The surface this nanobody covers is a patchwork of short helical stretches and loops, with a hydrophobic area bordered by serines, a threonine and arginines. It belongs to an RNase H type-1 domain-containing protein from Chloroflexota. Nothing here is measured: every structure and every effect on binding is a computer prediction.

Target sequence: MEGRESCKLVTIMWNFHKVRLARVWVFCDGGLSVADYGDAPRPAPALEFSPGCGALVRNDDGAILDWAWRTLPQVTSVEAEYAGLLLGVELARRQATNEVIFVMDSAVVVGQMTGRFAVNSPRLRRWYRQACEATQRLPKVGFRHVPRAWNPLADALARQAGLPWAALRAQLEKE

Starting nanobody: QVQLQESGGGLVQPGGSLRLSCAASGTIIRYNVVGWYRQAPGKERELVASILDSGDTAYAESVEGRFTISRDNVKNTLYLQMNSLKPEDTAMYYCRDDRTDSWGQGTQVTVSS

Here is the predicted structure of the unmutated complex.
């Protein structure tokens, strides 16, 4: 069941059953946050962080096709960004599409994935290798760096660690 | 209010050196991904060097080995030591705090023969 050839064939057969899109846009983010309860004071010491990541998929018309978020173990903010990219790959694999464009507000991750920056940290190198392997299984892949203000829903999904996701779902459904 | 104030730019000959400074207030740069960007005339703004929240540094290939990014957590100040400067390093240099998406006003570096 876990052979690479079997996994590839199952994925290909599944994609034949869906309307194929020219491309999808996968917005990804990850980061560290303290628990955020609206106006409530933060009760934790300054060193407590809630690492998380989020991703959503849009078509060319901007419609949201899928979204997810995940809490993370103790990681740095750039490792959380890589986790967001990997979550985005998971969502992208569910889409029948010819091209996947990852949209991220991390210039470091985009630079490393596009070859403009070296990956010298041993810990980041492991994340980088995993991201390269995962994105190679997708059709045509591109990366776009955007300002944080242009990635608000992925940022909101990444920050939902420790909050009920129902409030975020309501925000996503208004779009 | 996050404020970033760059200084240290100027005119230098090829092969020369400059040290840029970015004094930060309203944010504590120790906890953030911070970095230097540059924009040459007619080009897009590009990341040159960054210090990650892990303490690791990252450099664009074009400056690796020549530029060194550092920070002083007591002064809350980010630095860029630029050695072996080339005419293609001529640009406006900006300090950025990634977490708050805050930018300084920029400092001009001109390398002319």
């Amino acid at each position: 069941m876990e052979g690479r050839e079997s996994c590839k064939l199952v994925t290909i057969m599944w994609n034949f059953h869906k309307v194929r899109l020219a491309r999808v846009w996968v917005f990804c983010d990850g980061g560290l946050s303290v628990a955020d309860y609206g106006d409530a004071p933060r009760p934790a010491p300054a060193l407590e962080f809630s690492p998380g990541c989020g991703a959503l998929v849009r078509n060319d018309d901007g419609a949201i096709l899928d979204w997810a978020w995940r809490t993370l173990p103790q990681v740095t903010s750039v490792e959380a960004e890589y986790a967001g990219l990997l979550l985005g790959v998971e969502l992208a694999r569910r889409q029948a599409t010819n091209e996947v464009i990852f949209v991220m507000d991390s210039a470091v991750v985009v630079g490393q994935m596009t070859g403009r920056f070296a990956v010298n940290s041993p810990r980041l190198r492991r994340w980088y290798r995993q991201a390269c392997e995962a994105t190679q299984r997708l059709p045509k892949v591109g990366f776009r760096h955007v300002p944080r203000a242009w990635n608000p829903l992925a940022d909101a999904l990444a920050r939902q660690a420790g909050l009920p996701w129902a409030a975020l779902r309501a925000q996503l459904e208004k779009e | 209010q996050v404020q970033l104030q760059e200084s240290g730019g100027g005119l230098v000959q090829p092969g020369g050196s400059l040290r840029l400074s970015c004094a930060a207030s309203g944010t504590i740069i120790r906890y953030n991904v911070v970095g230097w960007y540059r924009q040459a005339p007619g080009k897009e703004r590009e990341l040159v060097a960054s210090i990650l929240d892990s303490g690791d540094t990252a450099y664009a290939e074009s400056v690796e080995g020549r530029f060194t990014i550092s920070r002083d957590n007591v002064k809350n100040t980010l630095y860029l030591q630029m050695n072996s400067l080339k005419p293609e390093d001529t640009a406006m240099y900006y300090c950025r705090d990634d977490r708050t998406d805050s930018w300084g006003q920029g400092t001009q570096v001109t390398v002319s023969s």

Numbering runs sequentially along each chain and follows no antibody scheme. At the start, binder L47, L52, A58 and A60 cover the hydrophobic area around target V78, A107, V108 and F117. Binder D53, D56, E61 and D98 make polar contacts with target S77, S121, R116 and R148, respectively. Every mutation is in the binder, and each variant is compared with its parent sequence, the best design up to that point.

## S50A and D53R

In CDR2, S50 grazes target V108, while D53 lies against target T76 and S77 and hydrogen-bonds to S77. Do S50A and D53R cost us anything in binding?

Yes, predicted binding falls sharply, and no reliable complex emerges. A long, positive arginine probably cannot replace aspartate's short-range hydrogen bonds, though the two mutations cannot be judged separately here.

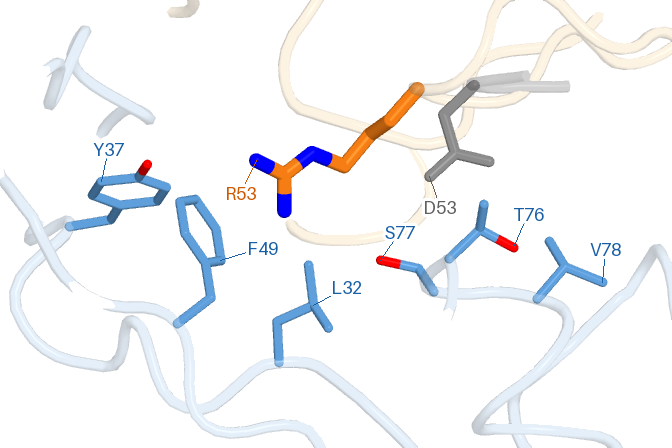
D53R near target T76, S77 and V78, with the old side chain gray, the new one orange and target residues blue. These views use one predicted model apiece and draw its polar contacts as dashes; the description keeps to bonds found in a majority of the models.

## S50I and D53T

Again S50 brushes target V108 and D53 bonds to target S77. Is there any binding benefit from S50I with D53T?

None. The pair is a serious predicted liability and leaves the binder's placement uncertain. Threonine lacks the carboxylate and isoleucine may crowd position 50, so either could be responsible.

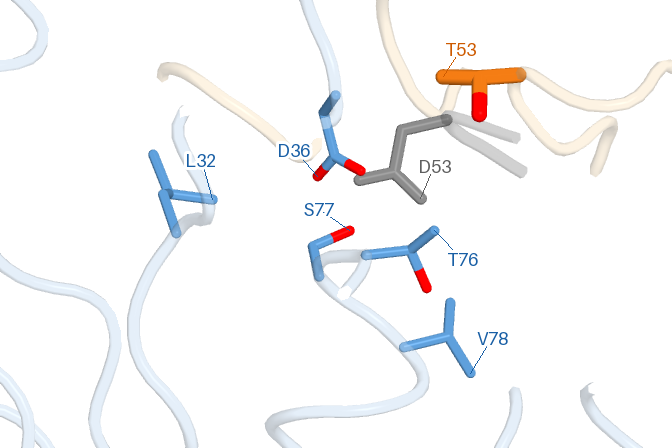
D53T beside target T76, S77 and V78.

## A58L

A58 in CDR2 rests on target F117. Does A58L improve binding?

Yes, in the prediction. Leucine keeps the F117 contact and also reaches target V108, probably burying more hydrophobic surface than alanine can. This variant becomes the parent sequence.

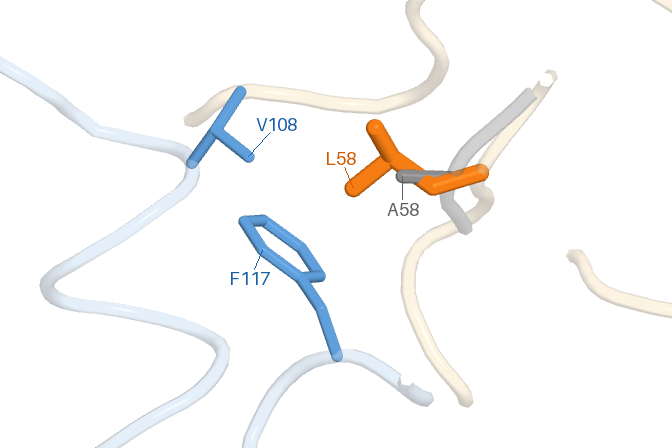
A58L with target V108 and F117.

## V33W and D53T

V33 in CDR1 lightly touches target S77 and V78, next to where D53 hydrogen-bonds. How does binding fare with V33W and D53T?

Predicted binding is severely impaired, with no dependable binding mode. Tryptophan may be too large here, although losing the aspartate, common to all the setbacks so far, could be enough.

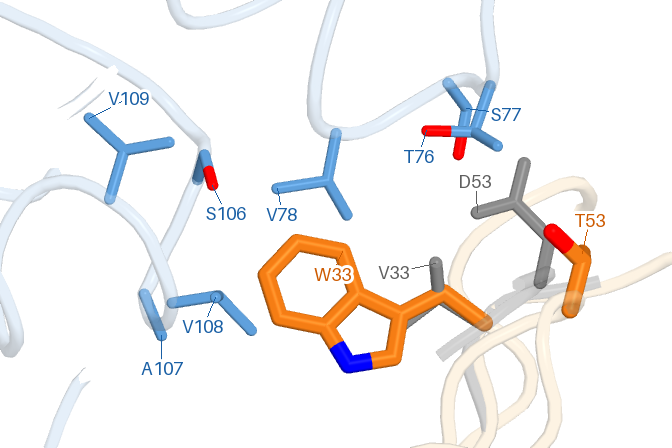
V33W and D53T laid onto the earlier design's pose, near target S77, V78 and V108.

## L52I and D101F

L52 in CDR2 sits against target V78 and V108, and D101 in CDR3 against target R148. Do L52I and D101F cost us any binding?

Yes, a great deal of predicted binding is lost, and the complex becomes uncertain. Isoleucine branches nearer the backbone and may fit the valines poorly, while phenylalanine removes a negative charge beside an arginine. Neither is tested alone.

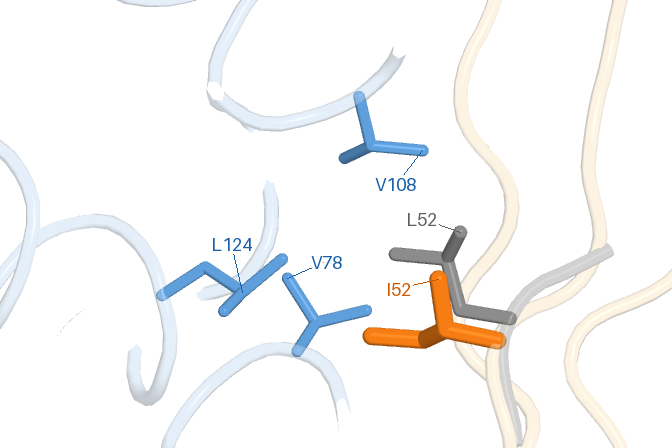
L52I among target V78, V108 and L124.

## D98W

D98 in CDR3 is linked to target R148 by a backbone hydrogen bond. Does D98W bring any binding benefit?

None. This mutation alone is a major predicted liability, giving no trustworthy arrangement of the two proteins. A small acidic residue seems to suit the arginine's surroundings far better than a bulky, neutral ring.

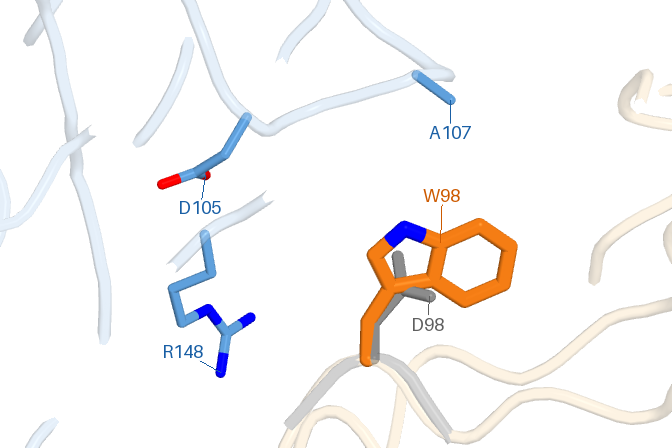
D98W laid onto the earlier design's pose, near target D105, A107 and R148.

## S54L

S54 in CDR2 only just reaches target T76 and R123. Does S54L improve binding?

Yes, predicted binding improves. Leucine settles against both residues, plausibly using threonine's methyl group and the hydrocarbon part of arginine. D53 gains a hydrogen bond to the backbone of target V78, although L52 loses contact with V78 and D56 loses its bond to target S121. S54L joins A58L in the parent sequence.

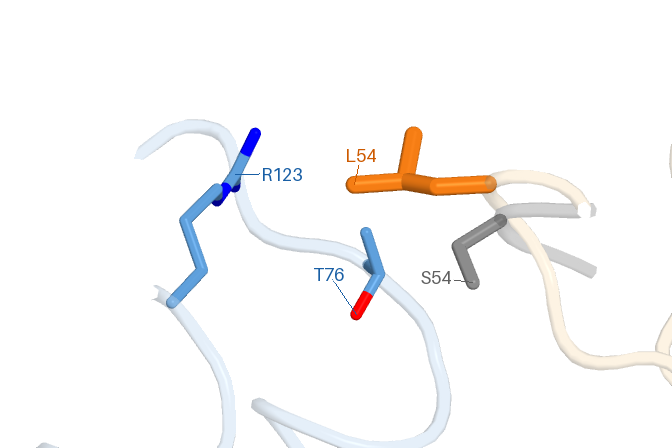
S54L with target T76 and R123.

## L54Y

L54 now leans on target T76 and R123. What does L54Y do to binding?

Predicted binding is badly impaired. Tyrosine keeps T76 but loses R123, and the bond from D53 to the target V78 backbone disappears. The rigid ring apparently fits less well and may unsettle its neighbour.

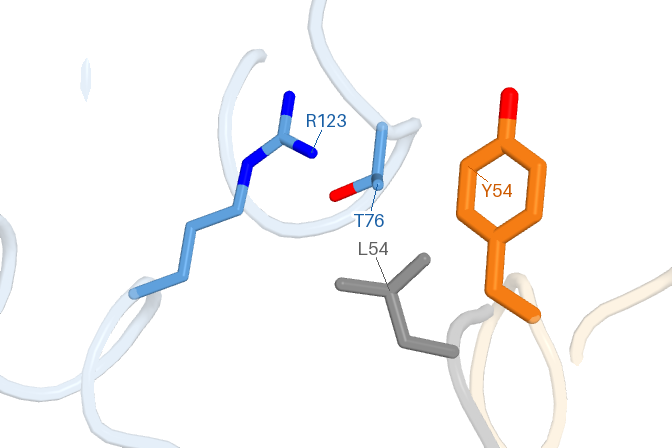
L54Y with target T76 and R123.

## L58A and R99N

L58 contacts target F117. R99 in CDR3 touches target V34 and makes a backbone hydrogen bond with target R148. Is there a binding cost to L58A with R99N?

Yes, a heavy predicted loss, with no convincing complex. Restoring alanine gives up an earlier gain, but the starting design docks with alanine there, so R99N or the combination probably contributes.

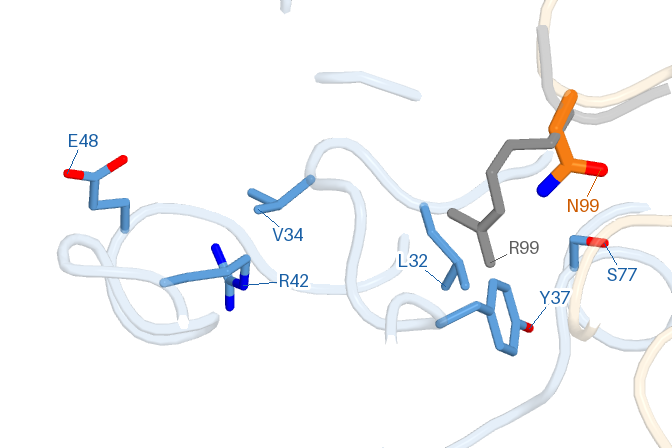
R99N near target L32, V34 and Y37.

## D56G and Y59W

In CDR2, D56 now skims target S121, and Y59 skims target R116 and F117. Is any binding benefit expected from D56G with Y59W?

None. They are a severe predicted liability, and the binder finds no clear position. Glycine may loosen the loop and tryptophan may be hard to accommodate, but such slight original contacts explain little.

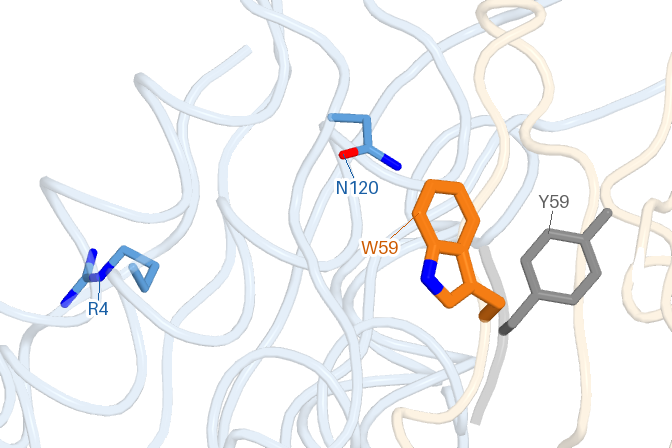
Y59W with target R4 and N120.

## S50V

S50 makes only glancing contact with target V108. Does S50V improve binding?

No, it makes predicted binding much worse. Valine still hardly meets V108, and L58 loses its contact with target F117, even as D56 regains its bond to target S121. The branched side chain may displace nearby packing without adding any of its own.

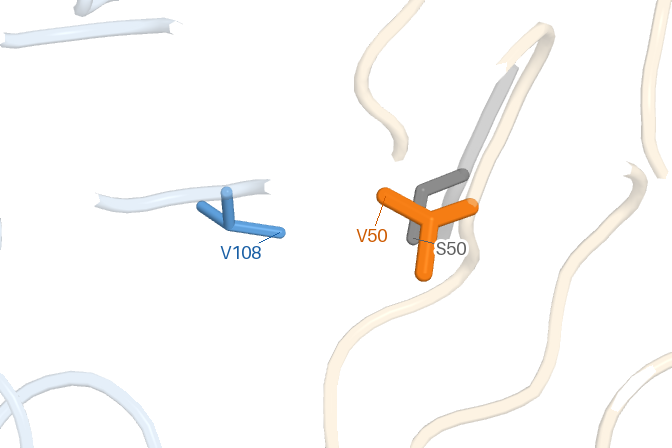
S50V beside target V108.

## L58P

L58 lies against target F117. What is the binding outcome of L58P?

Predicted binding is impaired. Proline still meets F117, and new contacts form between binder Y31 and target P43 and between L54 and target E79 and L124. The contacts do not explain the decline; proline's constraint on the backbone is one possibility.

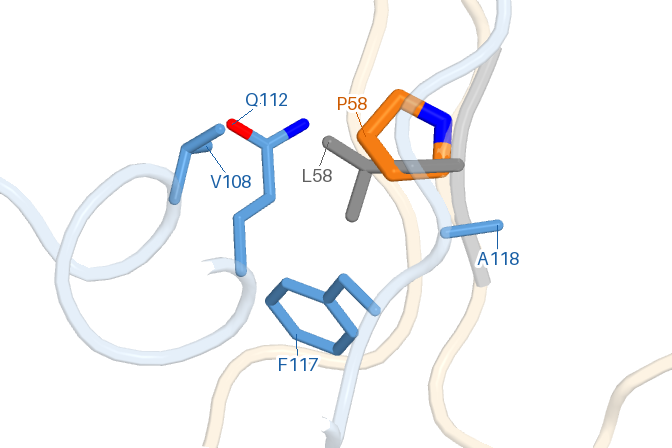
L58P near target V108, Q112 and F117.

## D56E and Y59V

D56 is at the edge of contact with target S121, as Y59 is with target R116 and F117. Do D56E and Y59V cost us anything?

No, the variant gains predicted binding. E56 rests on S121 and hydrogen-bonds to it, while V59 remains peripheral. Framework A60 regains contact with F117, and E61 its backbone-to-backbone bond with R116. Glutamate's reach and valine's smaller bulk could both help, and both enter the parent sequence.

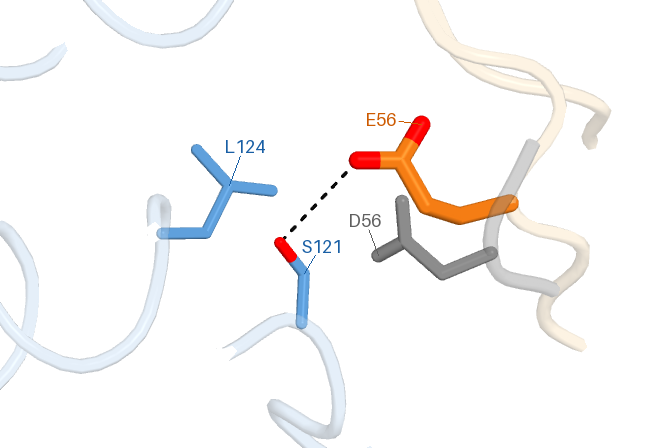
D56E with target S121 and L124.

## Y31G and S50A

Y31 in CDR1 touches target A44, and S50 brushes target V108. Is there any binding benefit from Y31G with S50A?

Yes, a predicted benefit. Neither new residue keeps a steady target contact, but D98 recovers its salt bridge with target R148. Trimming side chains may let the binder seat better, though the credit cannot be divided. Both are carried forward, and alanine's acceptance here points to D53R as the likelier problem in the first variant.

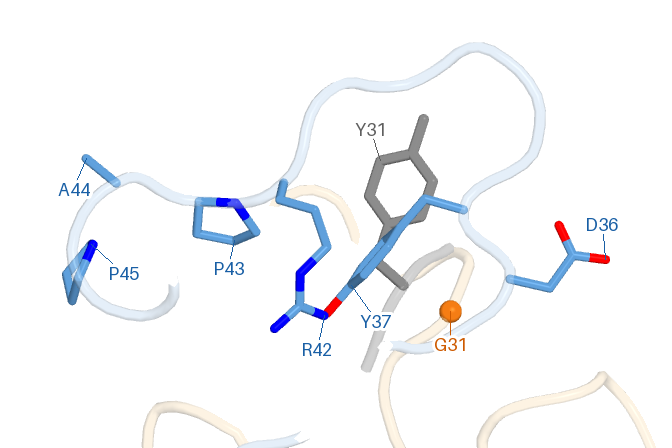
Y31G near target P43, A44 and P45.

## R99W

R99 makes a backbone hydrogen bond with target R148. Does R99W improve binding?

No, it is roughly neutral in the prediction. Tryptophan lies against target L32 and V34, but the bond to R148 goes, so the gain and loss may cancel. The parent sequence keeps arginine.

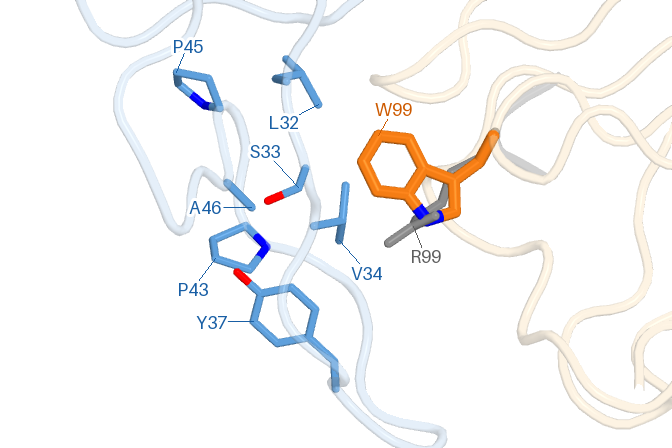
R99W near target L32, V34 and Y37.

## L54W

L54 sits against target T76 and R123. How does binding respond to L54W?

Predicted binding is impaired. Tryptophan keeps both contacts and adds target L124, so the contacts alone do not account for this. With tyrosine also faring poorly, the site seems to prefer leucine's shape to an aromatic ring.

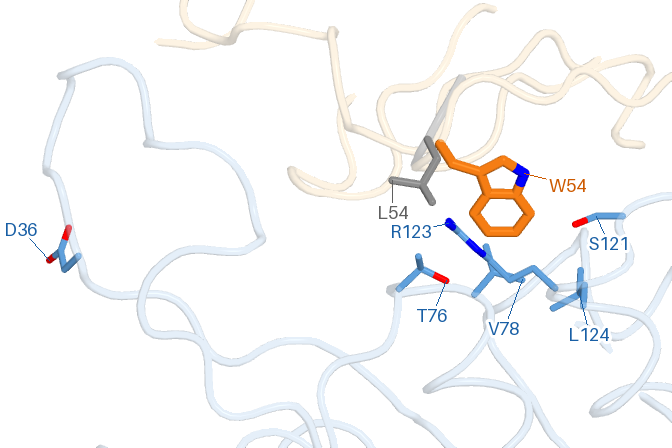
L54W with target T76, R123 and L124.

## The resulting design

The best design carries Y31G, S50A, S54L, D56E, A58L and Y59V. It is predicted to bind far better than the starting nanobody, with a confidently modelled interface.

Final sequence: QVQLQESGGGLVQPGGSLRLSCAASGTIIRGNVVGWYRQAPGKERELVAAILDLGETLVAESVEGRFTISRDNVKNTLYLQMNSLKPEDTAMYYCRDDRTDSWGQGTQVTVSS

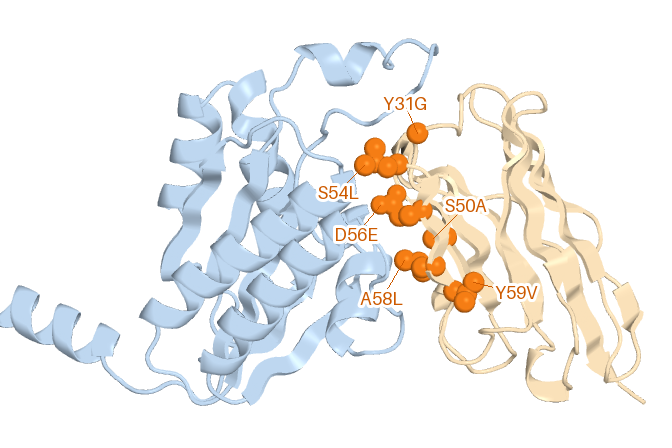
The whole final complex, with the target pale blue, the binder pale orange and side chains that differ from the start as orange spheres.

## What this target wants

The predictions favor hydrophobic cover for target A107, V108 and F117, supplied by binder Y37, L47, L52, L58 and A60. Leucine is the preferred residue among those tried at 58, and also at 54, against target T76 and R123.

Around this area they favor acidic side chains: D53 bonding to target S77 and the V78 backbone, E56 reaching target S121, and D98 pairing with target R148, which binder D101 also touches. The case for D53, E56 and D101 is less direct, since they change only in combinations. Binder E61 adds a backbone bond to target R116.

Small residues are favored at binder position 50 and, on evidence from paired mutations, at 31 and 59, while 99 accepts arginine or tryptophan. The predictions argue against branched side chains at 50, aromatic rings at 54, proline at 58, tryptophan at 98 and, more tentatively, replacing D53.